# Reshaping a nanobody against an AsnC family protein

A loop glutamate, lying between a helix and a strand, marked the middle of the site on the target, an AsnC family protein from Paracoccaceae. The binder was a 120-residue nanobody. All structures were computed, and the effect of each change was inferred from the predicted interface, with nothing measured.

Target sequence: MTTCVFVQIRCKPGTTYKVAEEIALREIHSELYSTSGEYDLLMKLYIPEGEDIGKFINEHLLDIDGIERSLTTLTFKAF

Starting nanobody: QVQLQESGGGLVQPGGSLRLSCAASGSISDDNIMGWYRQTPGNQRELVATISRRGSPLYADSLKGRFTISRENAENTVYLQMNSLKPEDTAIYYCKYAKYLSGGKRIDYWGQGTQVTVSS

Folding the sequences together gives this model.
């Protein structure tokens, strides 16, 4: 069973567009939005079965230049 | 809604070159990513390269330096130049069109695949 997670991403000033393009080129997400508030991007993705969620995010997302911090929210049930 | 037509595959000797092309037609979006994936029997499709409409490319790490992705936006066509081909590059190569909707959702369209065979 794949795990649906949401990741909020805070970007360095002026880098949000570049970060979003890099995420798009990696094609790891299902949905990606710019947002207001403390974070700049909201990403929805599905973690493959058998993958460590934290390791997957670290390896596939956090090496993108321009990301200051992220917050991963696990989900349990879709309604 | 988006149709993809791949071409350019075939049989080539090790060290040879091939150029794949893929033309997209139909409901073309202003915001899209085109790319190439490949698949060998019994394995999952793996990313080869993607490219934005602005021409920004991304390559799988193992393929840097040998493969070049480019695109022609006027024709909605993506190309993959494959040089210094090795037997391990033998696979079905699939074109992918990632259409981005105004609501942030990505819809993926896949070509039927073109066979690349590198025989030693």
């Amino acid at each position: 069973m794949t795990t649906c997670v949401f990741v909020q991403i805070r970007c360095k000033p002026g880098t949000t567009y570049k970060v979003a393009e890099e995420i798009a080129l990696r094609e790891i997400h299902s949905e990606l939005y710019s947002t207001s508030g403390e974070y700049d991007l909201l990403m929805k993705l599905y973690i493959p079965e058998g993958e460590d969620i934290g390791k997957f995010i670290n390896e596939h997302l956090l090496d993108i230049d321009g990301i200051e911090r992220s917050l991963t929210t696990l989900t349990f049930k879709a309604f | 809604q988006v149709q993809l037509q791949e071409s350019g595959g075939g049989l080539v000797q090790p060290g040879g070159s091939l150029r794949l092309s893929c033309a997209a037609s139909g409901s073309i979006s202003d915001d899209n990513i085109m790319g190439w994936y490949r698949q060998t029997p019994g394995n999952q499709r793996e990313l080869v390269a993607t490219i934005s409409r602005r021409g920004s490319p991304l390559y799988a790490d193992s393929l840097k330096g040998r493969f070049t992705i480019s695109r022609e936006n006027a024709e909605n066509t993506v190309y993959l130049q494959m040089n210094s081909l090795k037997p391990e590059d033998t696979a079905i190569y699939y074109c992918k069109y990632a259409k981005y909707l105004s609501g942030g959702k990505r819809i993926d369209y896949w070509g039927q695949g073109t066979q690349v065979t590198v025989s030693s």

Numbering runs sequentially along each chain and follows no antibody scheme. In the starting model that glutamate, target Glu27, received a hydrogen bond from binder Tyr37 and a salt bridge from binder Lys96. On one side, the nanobody's CDR1 and CDR2 loops covered the target helix at Glu21, Ala24, Leu25 and Arg26. On the other, CDR3 ran past target His29 and along the strand from Ser30 to Tyr33. Each variant was made from the incumbent, the best design up to that point, and every substitution was in the binder.

## The helix face and the strand edge

The p.Ile33Phe/p.Arg54Phe variant was predicted to be a weaker binder than the starting design. Binder Ile33 had rested on target Ala24 and Leu25, while binder Arg54 had formed a salt bridge with target Glu21. The variant had no reliable pose, so crowding by a ring and loss of the charge pair were only plausible causes.

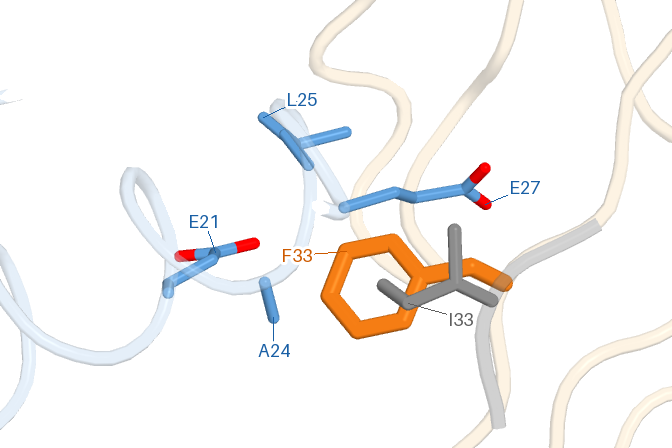
The p.Ile33Phe substitution, with the old side chain gray, the new one orange, and target Glu21, Ala24, Leu25 and Glu27 blue. These views use one predicted model apiece and draw its polar contacts as dashes; the discussion ignores those that don't recur across predictions.

For p.Ile51Tyr/p.Tyr100Glu/p.Arg106Lys, predicted binding to the target was lower. Binder Ile51 had only grazed the helix, but Tyr100 had leaned on target His29, and binder Arg106 had touched target Glu27 and hydrogen-bonded to the backbone of His29 and Ser30. The new placement was uncertain, though an added glutamate may have suited this acidic surface poorly.

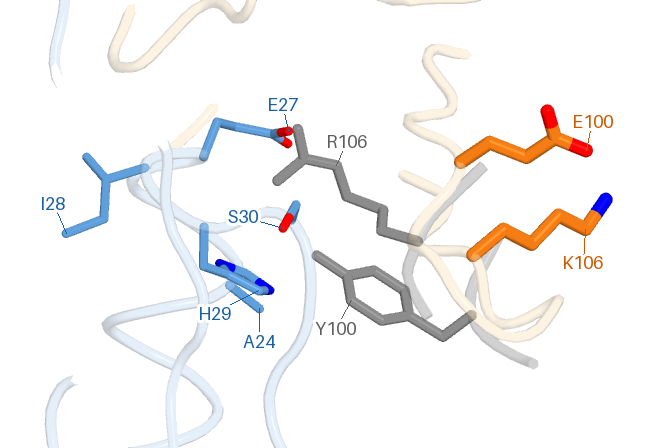
The p.Tyr100Glu/p.Arg106Lys substitutions beside target Glu27, His29 and Ser30.

Taken as a set, p.Gly103Tyr/p.Gly104Tyr/p.Arg106Asn appeared to disfavor modelled binding. The two CDR3 glycines had used their backbones to hydrogen-bond with target Tyr33 and Leu32, respectively. Glycine permits backbone angles that strain other residues, so tyrosines may have distorted this stretch, but no dependable pose emerged to confirm it.

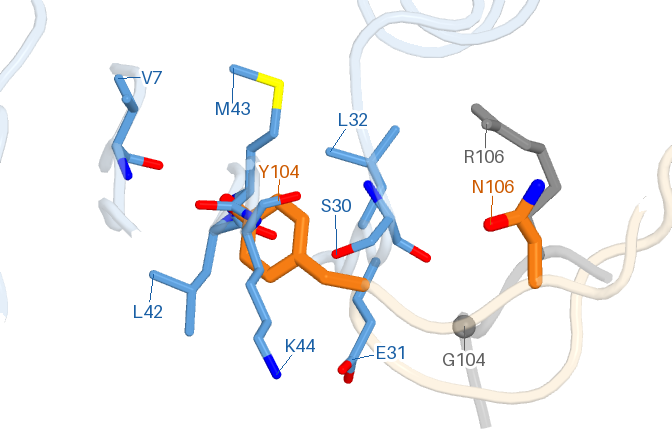
The p.Gly104Tyr/p.Arg106Asn substitutions laid onto the earlier design's pose, near target Ser30, Glu31 and Leu32.

The p.Pro57Ser/p.Leu58Tyr/p.Lys105Arg variant was a stronger predicted binder and became the incumbent. Each new residue kept its predecessor's partners: Ser57 brushed target Leu25, binder Tyr58 lay on target Leu25 and Arg26, and binder Arg105 lay on target Glu31. A ring may have covered the helix better than leucine, although its share was not isolated. The gain came despite binder Arg106 losing its packing on target Glu27 and its backbone bond to Ser30.

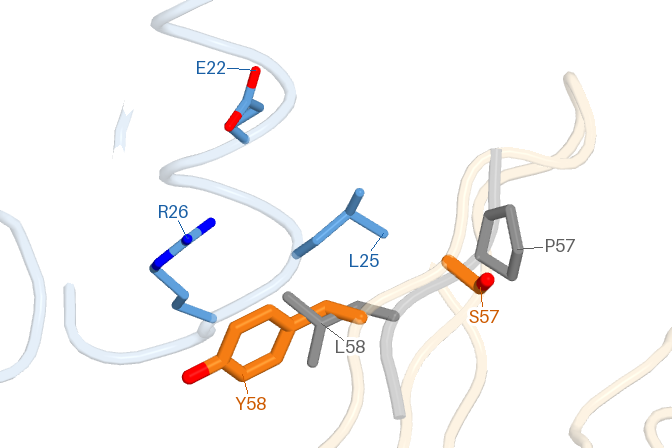
The p.Pro57Ser/p.Leu58Tyr substitutions facing target Glu22, Leu25 and Arg26.

For p.Ile33Val/p.Gly104Lys, computed binding was lower. Valine still reached target Ala24 and Leu25, and lysine merely skimmed the strand, as glycine did in this incumbent. Binder Arg106 even recovered its lost contacts. The contacts thus offered little explanation, though valine supplies less nonpolar surface than isoleucine.

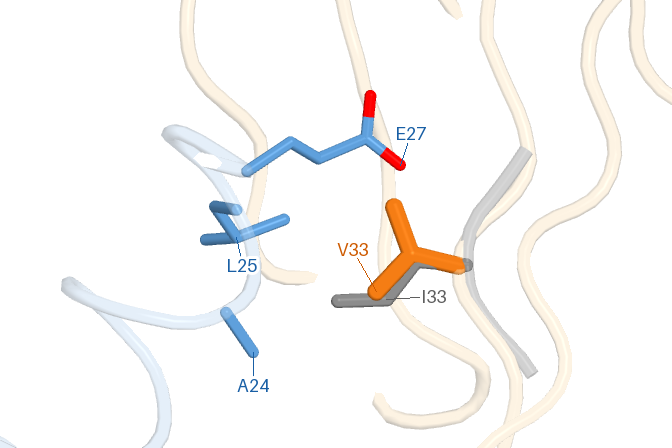
The p.Ile33Val substitution beside target Ala24, Leu25 and Glu27.

Taken together, p.Tyr58Phe/p.Gly104Ser appeared binding-neutral in the prediction, and the incumbent stayed. Phenylalanine covered target Leu25 and Arg26 as tyrosine had, suggesting that the hydroxyl mattered little. Binder Ser104 settled against target Tyr33 while binder Gly103 lost its hydrogen bond to that residue, perhaps an even trade.

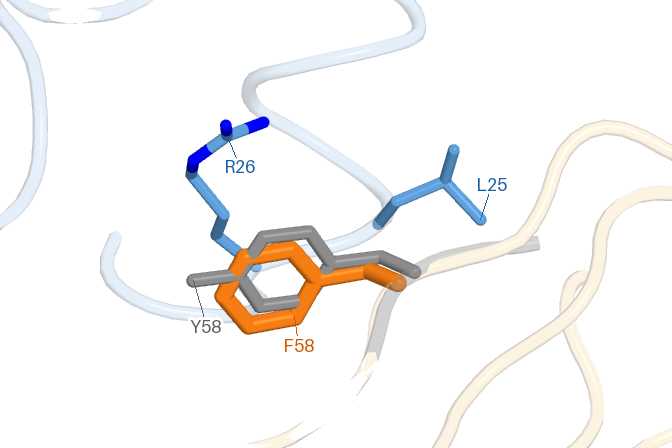
The p.Tyr58Phe substitution over target Leu25 and Arg26.

## CDR2 and the end of the helix

The p.Ser56Leu/p.Tyr58Asp/p.Lys96Arg variant was predicted to bind far more weakly than the incumbent, and it could not be placed reliably. Leucine lacked the hydroxyl that had bonded to target Glu21, and aspartate offered little cover for target Leu25. Arginine kept the charge that had paired with target Glu27 but altered its shape. Any of these could have contributed.

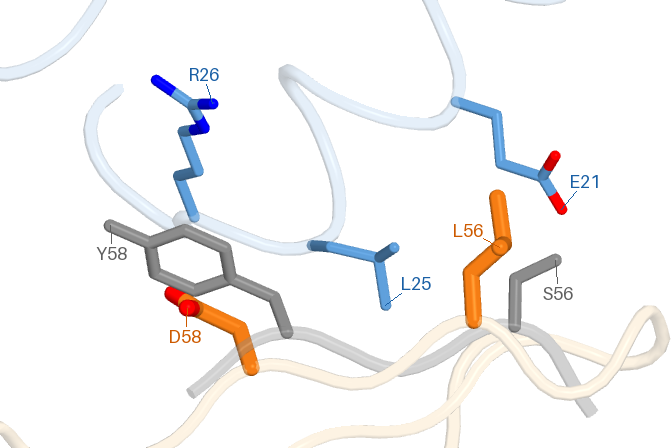
The p.Ser56Leu/p.Tyr58Asp substitutions with target Glu21, Leu25 and Arg26.

For p.Tyr58Val/p.Ala98Met, expected binding was much lower, with no trustworthy pose. Valine has less reach than the ring that had spanned target Leu25 and Arg26. Methionine may also have been too long for a spot where alanine had just touched target Glu27.

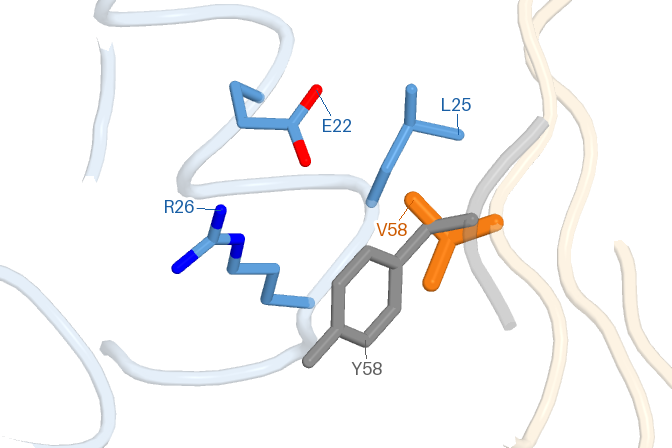
The p.Tyr58Val substitution near target Glu22, Leu25 and Arg26.

As a pair, p.Thr50Ile/p.Tyr100Leu appeared to disfavor predicted binding strongly. Binder Thr50 had nestled against target Leu25 and Glu27 and hydrogen-bonded to the Leu25 backbone, while binder Tyr100 had bonded to target His29. Neither new side chain could form such bonds, a possible cause that the uncertain pose left unconfirmed.

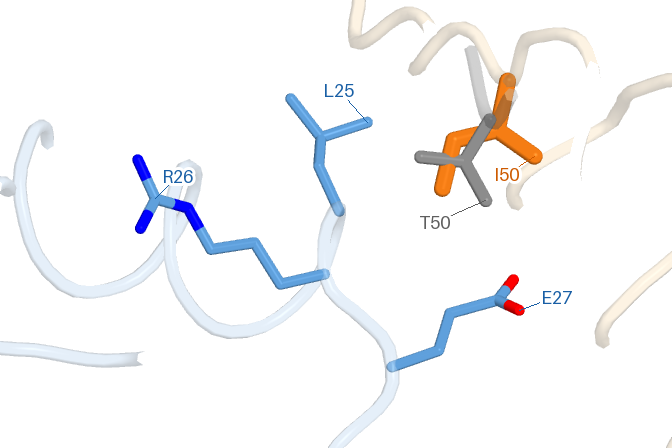
The p.Thr50Ile substitution beside target Leu25, Arg26 and Glu27.

The p.Ser52Gly/p.Tyr58Glu variant was modelled as a weaker binder than the incumbent. Glutamate kept contact with target Leu25 and formed a salt bridge with Arg26, while glycine, like serine, only grazed the helix. Binder Arg53 and Arg54 gained contacts farther along that helix, but binder Thr50 lost its hold on target Leu25 and Glu27. An attractive new charge pair can evidently accompany a poorer interface overall.

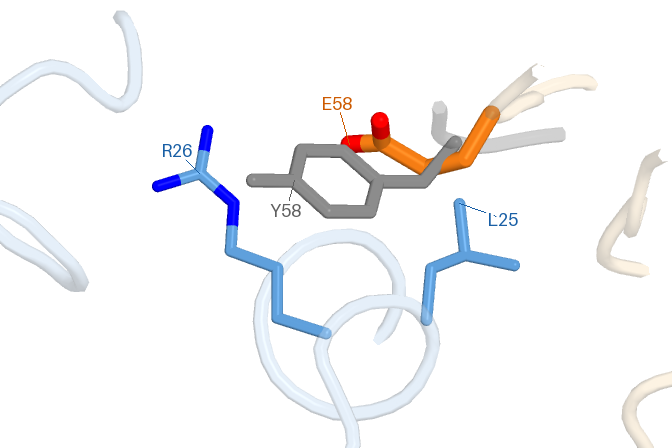
The p.Tyr58Glu substitution facing target Leu25 and Arg26.

## CDR3 and the glutamate loop

For p.Ala98Ser/p.Ile107Ala, predicted binding was higher, and both substitutions were carried forward. Serine turned a glancing contact with target Glu27 into a hydrogen bond, a natural role for a small hydroxyl beside a carboxylate. Binder Arg106 also gained contacts with target Glu27 and His29. Position 107 had no lasting target contact before or after, so any effect there was presumably indirect.

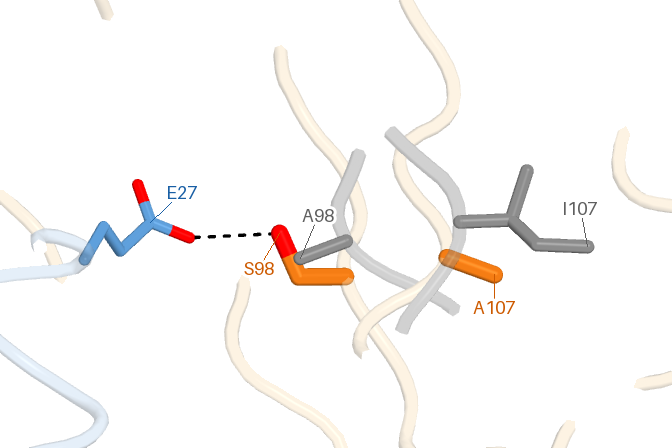
The p.Ala98Ser/p.Ile107Ala substitutions with target Glu27.

Taken together, p.Tyr100Pro/p.Asp108Ser appeared to favor computed binding, giving a new incumbent. Proline gave up tyrosine's contacts with target Ala24 and His29, and serine, itself out of contact, removed a negative charge near target Glu27. Binder Tyr37 now pressed against that glutamate, while binder Arg106 loosened from the target loop. Relief of repulsion or a stiffer CDR3 may have outweighed the lost contacts.

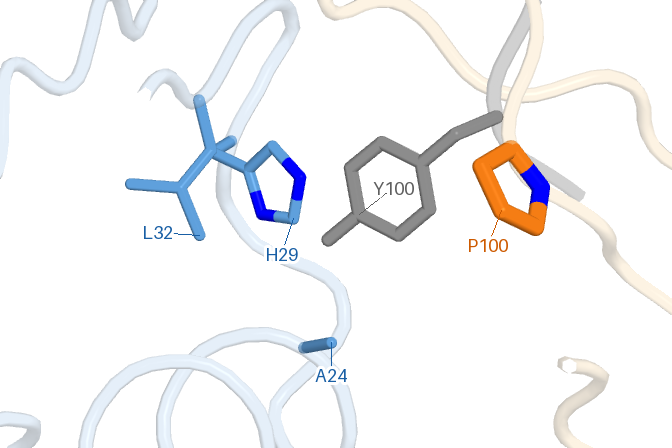
The p.Tyr100Pro substitution near target Ala24, His29 and Leu32.

The p.Ser98Gly/p.Gly104Arg variant was a far weaker predicted binder. Binder Ser98 had by then only brushed target Glu27, whereas binder Gly104 had shared a backbone hydrogen bond with target Leu32. Neither replacement held a steady contact, and binder Gly103 lost its bond to target Tyr33. CDR3 seemed to have slipped off the strand, although its Leu101 newly touched target Ala20.

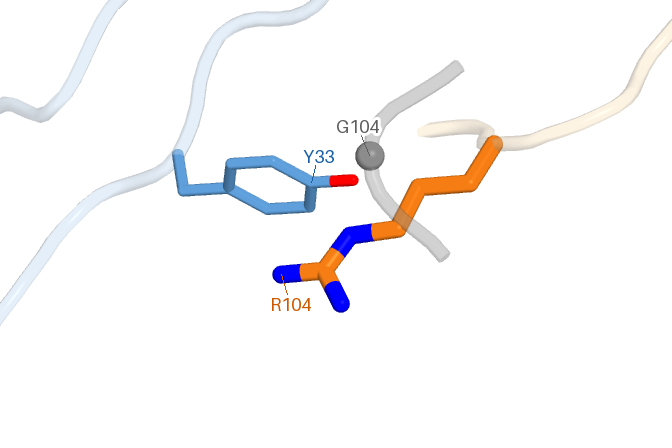
The p.Gly104Arg substitution near target Tyr33, with the old binder laid onto the new pose.

For p.Pro100Phe/p.Ala107Ile, modelled binding was lower. Phenylalanine restored packing on target Ala24 and His29, and binder Arg106 regained its loop contacts, while position 107 stayed clear of the target. Binder Tyr37, however, no longer packed against target Glu27. That contact or the shape of CDR3 may have mattered more than the added surface.

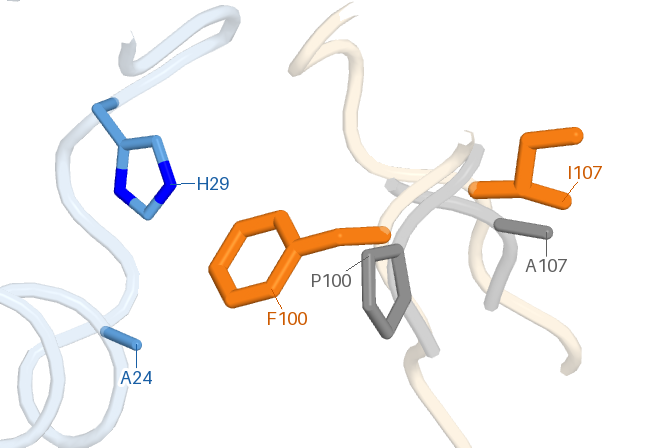
The p.Pro100Phe/p.Ala107Ile substitutions with target Ala24 and His29.

In combination, p.Gly104Gln/p.Arg106Lys appeared to disfavor predicted binding. Glutamine lost glycine's backbone bond with target Leu32 and only skimmed Tyr33. Lysine lost arginine's faint contacts with target Ala24, His29 and Ser30. The broken strand pairing seemed the likelier cause, though the two were not separated.

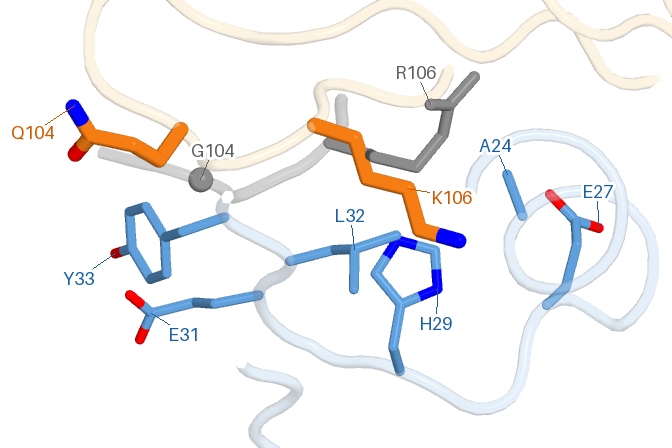
The p.Gly104Gln/p.Arg106Lys substitutions beside target His29, Glu31, Leu32 and Tyr33.

## The two flanks of the site

The p.Thr50Trp/p.Tyr58Trp/p.Arg105His variant was expected to bind much more weakly than the incumbent and had no convincing pose. Tryptophan at 50 removed the hydroxyl bonded to the target Leu25 backbone, and two large rings may have crowded the helix end. Histidine also shortened the side chain that had lain on target Glu31.

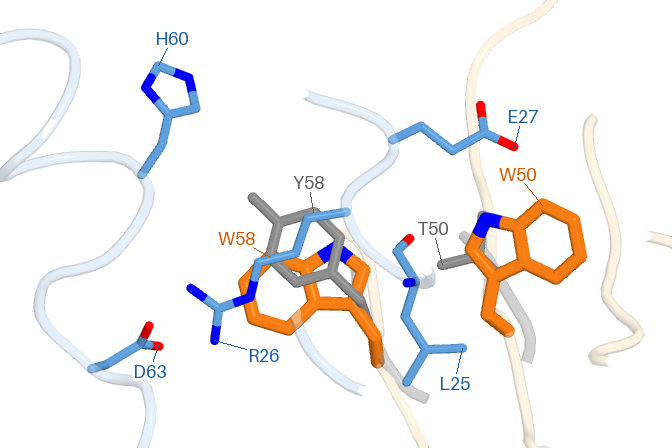
The p.Thr50Trp/p.Tyr58Trp substitutions near target Leu25, Arg26 and Glu27.

For p.Tyr58Ser/p.Arg105Thr, computed binding was lower. Serine still touched target Leu25 but no longer Arg26, and threonine still met target Glu31 but carried no positive charge. Thinner coverage of the helix and weaker electrostatic attraction were both plausible reasons.

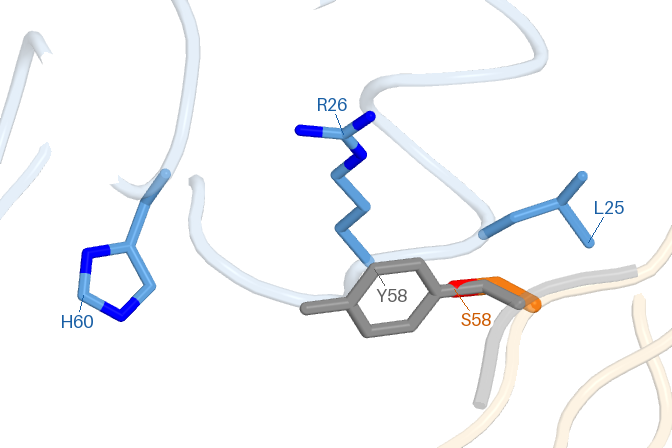
The p.Tyr58Ser substitution with target Leu25, Arg26 and His60.

As a pair, p.Arg53Ile/p.Leu101Met appeared to favor modelled binding, and this variant became the incumbent. Neither position made steady target contact before or after. Elsewhere, binder Arg105 gained a salt bridge with target Glu31. A subtle loop adjustment may have allowed it, but the contacts did not show how.

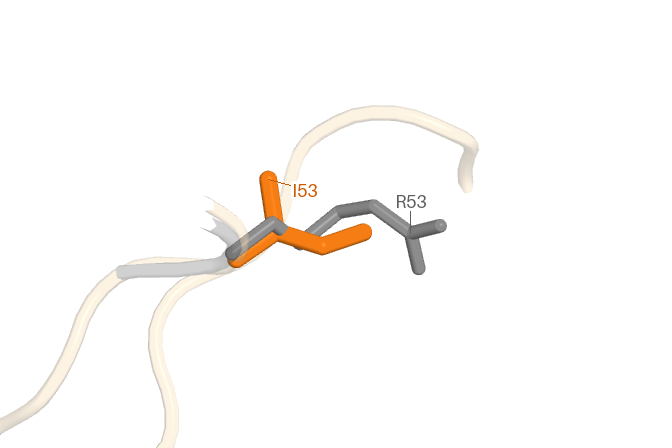
The p.Arg53Ile substitution, with no target residue close enough to be drawn.

The p.Ser57Thr/p.Gly103Arg/p.Gly104Arg variant was predicted to be a far weaker binder than the incumbent. Binder Ser57 had scarcely met target Leu25, whereas the glycines had hydrogen-bonded to target Tyr33 and Leu32. No reliable pose was found, but two long, mutually repelling side chains may have disrupted that backbone fit.

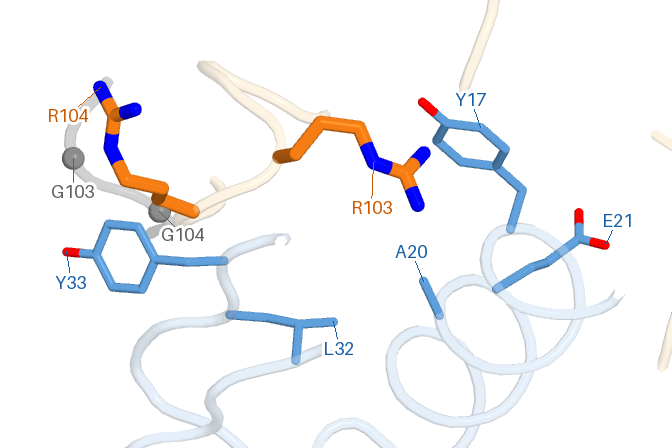
The p.Gly103Arg/p.Gly104Arg substitutions near target Tyr17, Glu21, Leu32 and Tyr33.

## The whole interface

The best design was the one that added p.Arg53Ile/p.Leu101Met to the earlier p.Pro57Ser/p.Leu58Tyr/p.Lys105Arg, p.Ala98Ser/p.Ile107Ala and p.Tyr100Pro/p.Asp108Ser. Its predicted binding was far better than that of the starting nanobody, and its interface was modelled with confidence.

Final nanobody: QVQLQESGGGLVQPGGSLRLSCAASGSISDDNIMGWYRQTPGNQRELVATISIRGSSYYADSLKGRFTISRENAENTVYLQMNSLKPEDTAIYYCKYSKPMSGGRRASYWGQGTQVTVSS

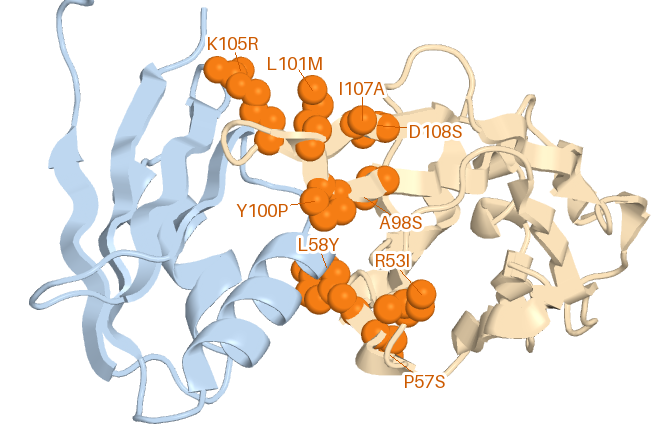
The whole final complex, with the target pale blue, the binder pale orange and side chains that differ from the start as orange spheres.

Because substitutions always came in groups, preferences at single positions remained inferences. Around target Glu27, the predictions favored hydrogen-bond donors and positive charge, supplied by binder Tyr37 and Lys96, with a small residue at 98 and no acid at 108. On the helix, they favored nonpolar cover for target Ala24 and Leu25 from binder Ile33, a compact hydroxyl-bearing threonine at 50, and tyrosine or phenylalanine at 58 across target Leu25 and Arg26. Binder Ser52, Arg54 and Ser56 provided polar partners for target Glu21.

Along the strand, the favored binder kept Gly103 and Gly104 for backbone hydrogen bonds and set Arg105 against target Glu31. Proline at binder position 100 belonged to the best designs despite making no steady contact. The changes to avoid, according to these predictions, were large side chains at 103 or 104, bulky nonpolar ones at 50, and small or acidic ones at 58. Even on this acidic target, added positive charge was disfavored where it replaced the glycines that fitted the strand.